A loop tyrosine, wedged in sequence between an arginine and a glycine, is the landmark of this site on the target, UPF0102 protein SAMN02745823_00132 from Bacillota. The binder, an antibody Fv, covers that loop and a neighboring helical surface.

Target sequence: MNTKIQGRWGEALALDYLRRKKYEAVGMGYRTRYGEIDLIVKNREFIVFAEVKLRKSDKFAQAREFVDRSKQERLRKTAALWLCEHETALQPRFDVIEIYAPYGTETRLPTINHIENAF

Starting design: VH: EVQLVESGGGLVQPGRSLRLSCTASGFTPDYNWPSWVRQAPGKGLEWVAEIYDEDGEYHTEYAESVKGRFTISRDDSKSIVYLQMNSLRTEDTALYYCTRYGTGSDSDDDDSPIDMEVWGKGTTVTVSS VL: DIQMTQSPSSVSASVGDRVTITCRASQSIKKAINWYQQKPGKAPKLLIYANSNLENGVPSRFSGSGSGTDFTLTISSLQPEDFASYFCQQLYEYPYTFGGGTKVEME

Computed backbone of the complex, before any changes:
Amino acid sequence: MNTKIQGRWGEALALDYLRRKKYEAVGMGYRTRYGEIDLIVKNREFIVFAEVKLRKSDKFAQAREFVDRSKQERLRKTAALWLCEHETALQPRFDVIEIYAPYGTETRLPTINHIENAF
Amino acid sequence: EVQLVESGGGLVQPGRSLRLSCTASGFTPDYNWPSWVRQAPGKGLEWVAEIYDEDGEYHTEYAESVKGRFTISRDDSKSIVYLQMNSLRTEDTALYYCTRYGTGSDSDDDDSPIDMEVWGKGTTVTVSS
Amino acid sequence: DIQMTQSPSSVSASVGDRVTITCRASQSIKKAINWYQQKPGKAPKLLIYANSNLENGVPSRFSGSGSGTDFTLTISSLQPEDFASYFCQQLYEYPYTFGGGTKVEME
Repeated sequence: MNTKIQGRWGEALALDYLRRKKYEAVGMGYRTRYGEIDLIVKNREFIVFAEVKLRKSDKFAQAREFVDRSKQERLRKTAALWLCEHETALQPRFDVIEIYAPYGTETRLPTINHIENAF
Repeated sequence: EVQLVESGGGLVQPGRSLRLSCTASGFTPDYNWPSWVRQAPGKGLEWVAEIYDEDGEYHTEYAESVKGRFTISRDDSKSIVYLQMNSLRTEDTALYYCTRYGTGSDSDDDDSPIDMEVWGKGTTVTVSS
Repeated sequence: DIQMTQSPSSVSASVGDRVTITCRASQSIKKAINWYQQKPGKAPKLLIYANSNLENGVPSRFSGSGSGTDFTLTISSLQPEDFASYFCQQLYEYPYTFGGGTKVEME
């Protein structure tokens, strides 16, 4: 029932984290026929298409399941369409924002693992 | 691997109605914006309709030639997309494809599936007196 | 509606030839164009998305280029399996119109 609320919470956390790292928000939840990009942010050098992954357990940290090949292709196609619609000189980059939140939205100190240039 | 199967085509008189169905199998994608595209015999492709999700609501778009007569809809519980075609005309005679983005196979020996644009084989609608 | 004017309507070519197909949009579509291949009796197959990106499994002899209103699909060295019809489609704004098609035939 609250999966949508947890997703928004995770994306809000990731955006807040990225803003503290001096990224500017460009878009959220950009959808096309090929897929969805969770966050689009930029700085002076990069336009960044970020996937947010909310994790409740650290049990699988060693088996790092980044974005599988299927998801990577959807993200690449979706970003390509965004770039067709939004001209920019910035270098495209694909990031993953992992949020470790063992108690979901009630986690007091969630841990963020930012993987730049993930694929 | 996603496979799309269209059905509901046939021979009908002008002014009548048909409902096409597009059933997906082998499928669990997070995103899919199904579309209908038609091809009259010996002619090119014509985009007909699309249904997409935005902010938790479905939205529809239509080619001008079918607007007001055709309605695209979906039943997610059955993984079916419909095209209700009312007030059919002879110029609606075509092979009707449904298409959506989904998981397919490449020609590589690798077992990793790759997402791609998937098209059905089409269902034929013939509108004739 | 955005019209996509595709030319030529047909071309006769031999294996090994360089084939160029063009689409012209009635207004700027920036780079929002797809290219499709269709063999007789078969469904269309996506070749190139967003102007210049090859779909998976598509040979590198296919390439797309252009911006604004003028777009080109190029087959650098035609192979026997490339005899087919080709269509462009704009994805800039609804309705997502197709070009009229180009039939590539054996000379």

The structures here are computed, and so is every effect on binding; nothing has been measured. Numbering runs sequentially along each chain, with no antibody scheme applied. Each step is compared with the reference, meaning the best design so far.

## Step 1: heavy p.Asp115Lys

Heavy Asp115, in CDR-H3, rests against target Ser70, hydrogen-bonds to it, and forms a salt bridge with target Arg74. Reversing its charge is expected to hurt, so the starting design remains the reference. The variant cannot be placed reliably on the target, but repulsion between lysine and Arg74 is a plausible cause.

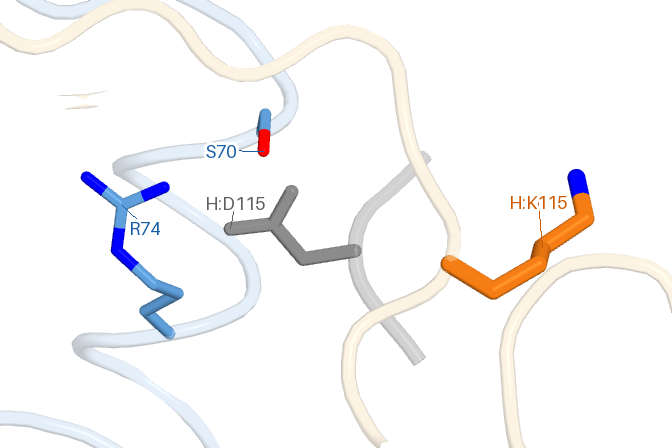
Heavy p.Asp115Lys, with the old side chain in gray, the new one in orange, and target Ser70 and Arg74 in blue. Each close-up shows one of several predicted models, with close polar atoms joined by dashes; the description keeps to bonds found in a majority of the models.

## Step 2: light p.Lys31Ile/p.Ala50Asn

Light Lys31 in CDR-L1 lies against target Cys84, and light Ala50 in CDR-L2 against target Ala80. The calculation disfavors the pair, and neither substitution is kept. There is no dependable structure to inspect. Asparagine may be too large or polar for such a close approach to the helix, but either change could be responsible.

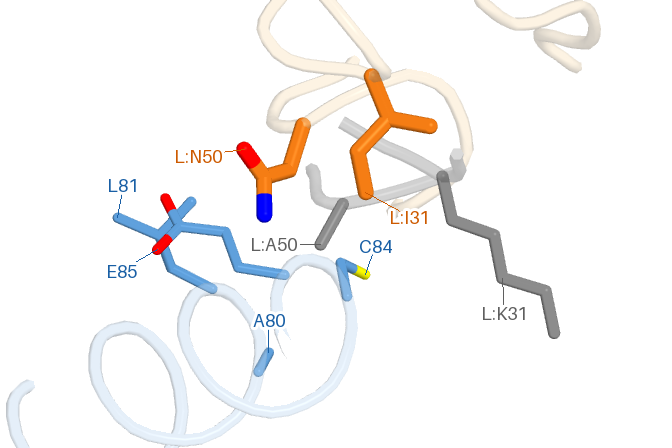
Light p.Lys31Ile/p.Ala50Asn beside target Ala80, Leu81, Cys84 and Glu85.

## Step 3: heavy p.Tyr31Gln

In CDR-H1, heavy Tyr31 leans on target Arg31 and Gly35. Glutamine is predicted to be harmless but no improvement, so tyrosine stays. The new residue still touches Gly35 and hydrogen-bonds to target Arg31 and the backbone of target Thr32. These polar contacts may make up for the missing ring.

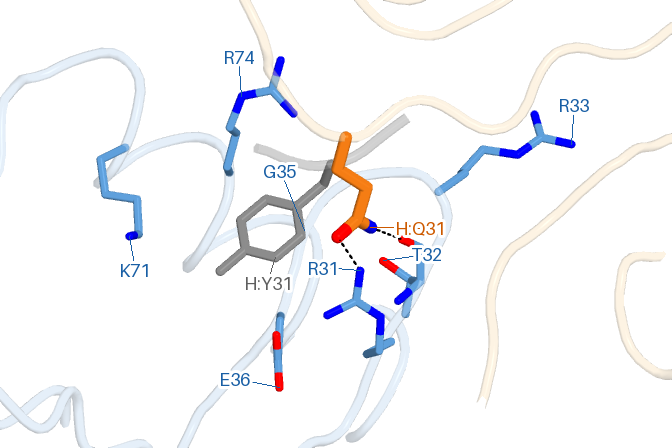
Heavy p.Tyr31Gln near target Arg31, Thr32 and Gly35.

## Step 4: heavy p.Asp53Tyr/p.Asp110Glu

Heavy Asp53 in CDR-H2 only grazes target Arg31, while heavy Asp110 in CDR-H3 makes a salt bridge with target Arg69. Together the substitutions are predicted to be harmful, and both are dropped. The modelled complex is too uncertain to say why. Removing an acid near one arginine could matter, as could lengthening the acid paired with the other.

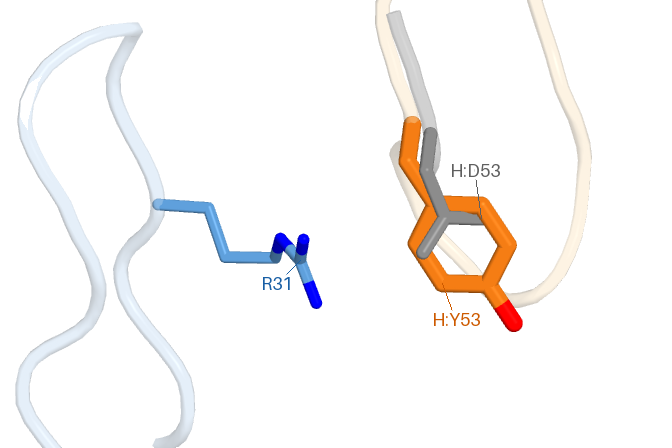
Heavy p.Asp53Tyr next to target Arg31.

## Step 5: heavy p.Tyr101Trp

Heavy Tyr101 in CDR-H3 nestles among target Tyr34, Arg74 and Lys77, with a hydrogen bond to the lysine. Tryptophan is disfavored by the calculation, leaving the reference unchanged. Its contacts cannot be assigned with confidence. The larger ring may fit poorly between loop and helix, and it lacks tyrosine's hydroxyl.

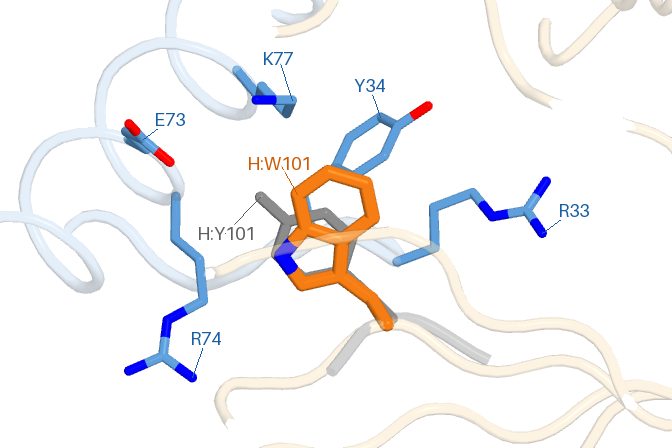
Heavy p.Tyr101Trp among target Tyr34, Arg74 and Lys77.

## Step 6: heavy p.Ser35Glu

Heavy Ser35, in CDR-H1, scarcely reaches target Arg33. Glutamate is expected to help greatly, and this variant becomes the reference.

Heavy Glu35 forms a salt bridge with Arg33, an arginine that already pairs with heavy Glu117 in the starting design. Having both the reach and the charge that serine lacks probably explains the gain. Other contacts shift too: heavy Asp30 pairs with target Arg74, heavy Tyr31 hydrogen-bonds to the backbone of target Gly35, and heavy Glu54 settles against target Arg31, while light Leu91 loses touch with Arg33.

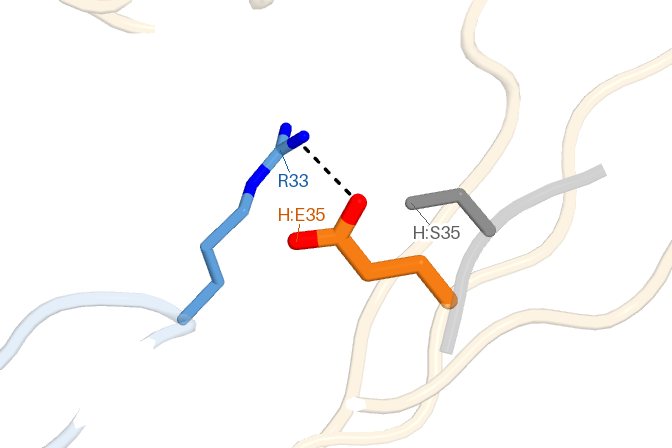
Heavy p.Ser35Glu with target Arg33.

## Step 7: heavy p.Asp115His

Heavy Asp115 still has its hydrogen bond and packing with target Ser70 and its salt bridge with target Arg74. The calculation is indifferent to histidine, so the reference keeps aspartate. Histidine gives up both polar bonds and lies against target Ser70 and Glu73. The salt bridge thus looks replaceable, which suggests that lysine's trouble in step 1 comes from its own charge or length.

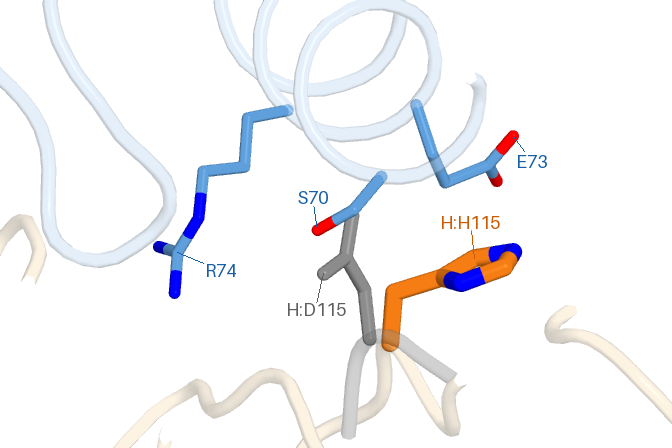
Heavy p.Asp115His alongside target Ser70, Glu73 and Arg74.

## Step 8: light p.Leu91Ile

In the current reference, light Leu91 of CDR-L3 sits against target Leu81. Its isomer is expected to hurt and is not adopted. Isoleucine only brushes Leu81, perhaps because branching nearer the backbone leaves less bulk at the tip. Farther away, heavy Glu54 and Asp55 lose contacts with target Arg31 and Lys4 respectively, while heavy Tyr31 and Glu35 gain packing, so the cause may not be purely local.

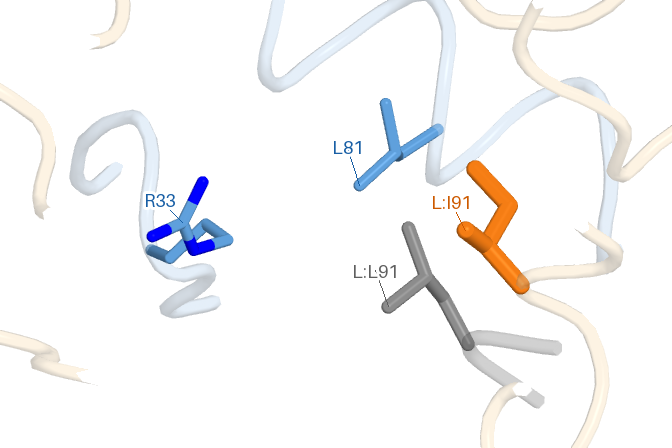
Light p.Leu91Ile with target Arg33 and Leu81.

## Step 9: light p.Ala50Lys

The methyl group of light Ala50 now meets both Ala80 and Leu81 of the target. Lysine is predicted to be very harmful, and alanine stays. No trustworthy arrangement emerges, but a long, charged side chain probably has little room against this nonpolar patch. A preference for a small residue would also fit step 2.

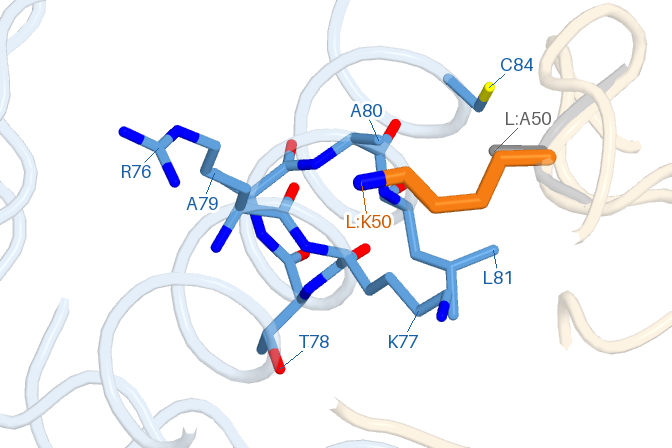
Light p.Ala50Lys, laid onto the earlier design's pose, near target Lys77, Ala80 and Leu81.

## Step 10: light p.Glu55Gln/p.Leu91Asp

Light Glu55 in CDR-L2 forms a salt bridge with target Lys77, and light Leu91 contacts target Leu81. This combination is strongly disfavored by the calculation and is set aside. The new geometry is uncertain. One substitution neutralizes a salt-bridge partner and the other puts a charge beside a hydrophobic residue; both could be costly, and their shares cannot be separated.

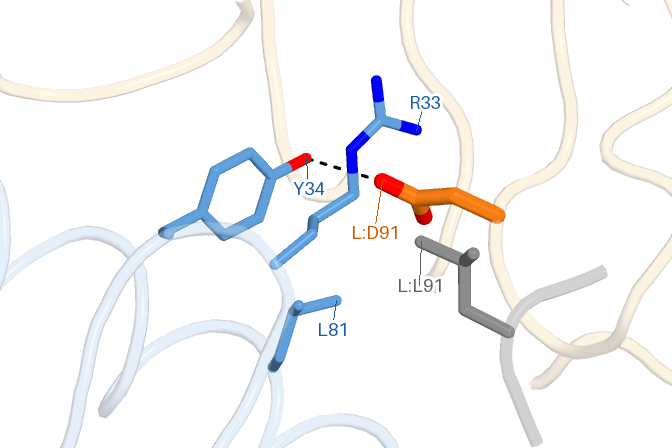
Light p.Leu91Asp near target Arg33, Tyr34 and Leu81.

## Step 11: light p.Tyr49Trp

Light Tyr49 is a framework residue that lies along target Lys77. Enlarging it to tryptophan is expected to hurt badly, so the reference holds. Without a reliable model of the complex, my guess is that the indole crowds the helix where a single ring fits.

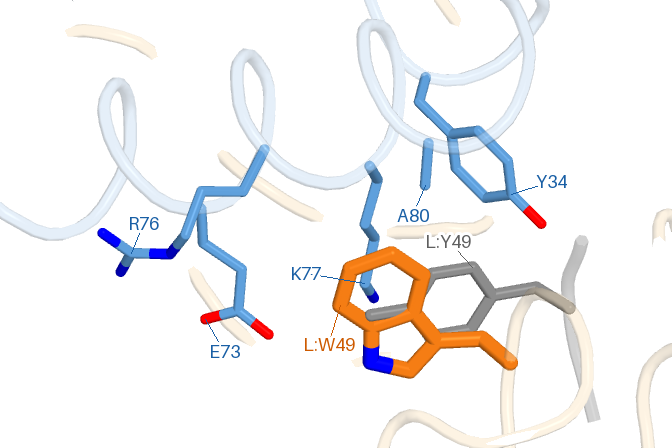
Light p.Tyr49Trp beside target Tyr34, Lys77 and Ala80.

## Step 12: light p.Ala32Val

Light Ala32, in CDR-L1, makes only glancing contact with target Cys84 and Glu85. Valine is predicted to be helpful and joins heavy Glu35 in the new reference. It packs against both target residues, so its extra methyl groups probably fill a small gap. Meanwhile light Leu91 returns to target Arg33, and target Arg31 gains a salt bridge with heavy Glu54 while losing a hydrogen bond to the backbone of heavy Asp53.

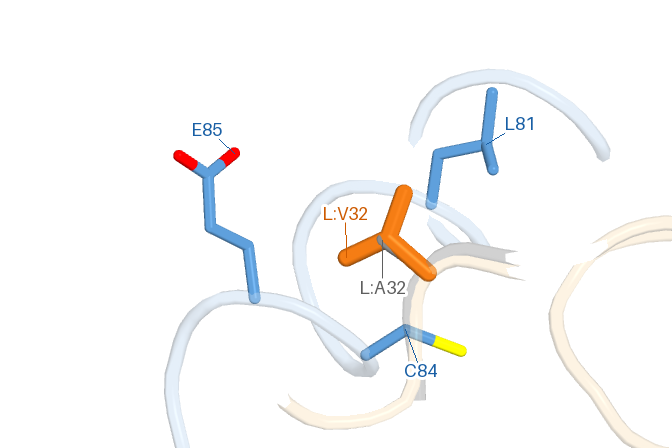
Light p.Ala32Val with target Leu81, Cys84 and Glu85.

## Step 13: heavy p.Pro29Asp/p.Asp115His

Heavy Pro29 in CDR-H1 has no consistent contact with the target, whereas heavy Asp115 engages target Ser70 and Arg74. The calculation favors the pair, and both substitutions enter the reference.

Arg74 now forms a salt bridge with heavy Asp29, losing those with heavy Asp30 and Asp115, and gains a hydrogen bond to the backbone of heavy Tyr31. Heavy His115 rests on target Glu73. Histidine alone makes little difference in step 7, which hints at a role for Asp29. However, Asp29 is not tested alone, and the two may work together.

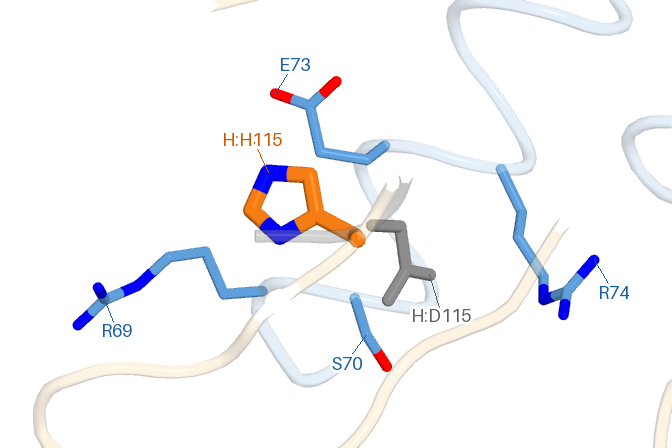
Heavy p.Asp115His among target Arg69, Ser70, Glu73 and Arg74.

## Step 14: heavy p.Tyr31Leu

By now heavy Tyr31 touches target Tyr34, Gly35 and Arg74. It hydrogen-bonds to the target backbone at Thr32 and Gly35, and through its own backbone to Arg74. Leucine is predicted to be harmful, so tyrosine is retained.

Leucine keeps only the packing with Tyr34 and Gly35. Heavy Glu54 and Asp55 also lose their salt bridges to target Arg31, and heavy Glu117 its hydrogen bond to target Tyr34. Since glutamine is tolerated in step 3, albeit in an earlier background, hydrogen bonding may matter more here than aromaticity.

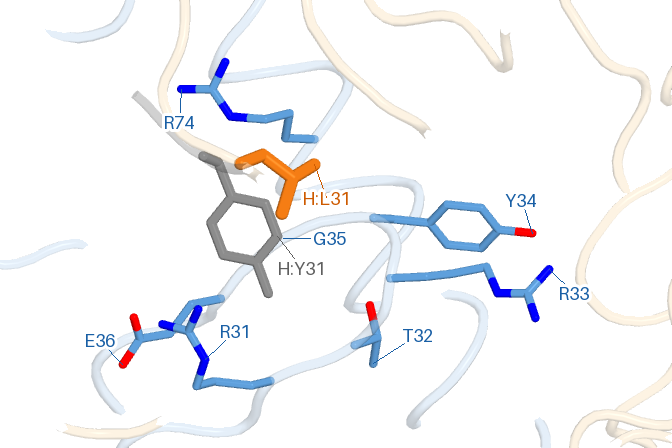
Heavy p.Tyr31Leu near target Thr32, Tyr34, Gly35 and Arg74.

## The best design and what the target wants

The best design comes from step 13 and carries heavy p.Pro29Asp/p.Ser35Glu/p.Asp115His with light p.Ala32Val. The calculation strongly favors it over the start, and its interface is predicted with confidence.

Final design: VH: EVQLVESGGGLVQPGRSLRLSCTASGFTDDYNWPEWVRQAPGKGLEWVAEIYDEDGEYHTEYAESVKGRFTISRDDSKSIVYLQMNSLRTEDTALYYCTRYGTGSDSDDDDSPIHMEVWGKGTTVTVSS VL: DIQMTQSPSSVSASVGDRVTITCRASQSIKKVINWYQQKPGKAPKLLIYANSNLENGVPSRFSGSGSGTDFTLTISSLQPEDFASYFCQQLYEYPYTFGGGTKVEME

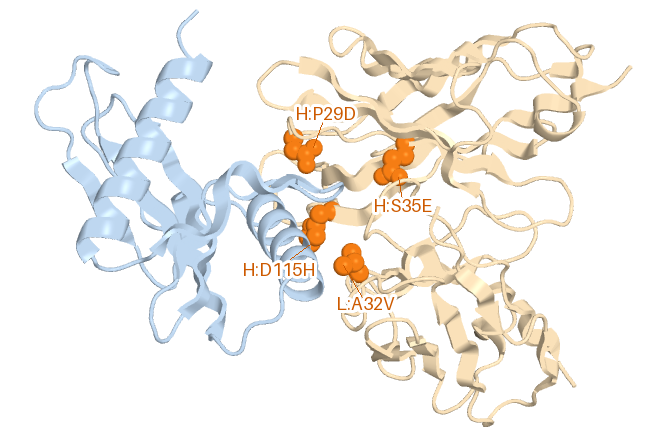
The whole final complex, with the target in pale blue, the binder in pale orange, and side chains that differ from the start as orange spheres.

Above all, the predictions favor acids that reach the target's basic residues: heavy Glu35 and Glu117 for Arg33, heavy Glu54 and Asp55 for Arg31, heavy Asp29 for Arg74, and light Glu55 for Lys77. Around target Tyr34 and Lys77, they prefer tyrosine at heavy 101 and light 49. Heavy 31 appears to need a side chain that can hydrogen-bond to the target backbone, while heavy 115 accepts aspartate or histidine. Near the helical stretch from target Ala80 to Glu85, they favor closely sized nonpolar residues: alanine at light 50, valine at light 32 and leucine at light 91.

The same predictions argue against lysine at heavy 115 or light 50, tryptophan at heavy 101 or light 49, leucine at heavy 31, and isoleucine at light 91. They also strongly disfavor neutralizing light Glu55 while making light 91 acidic.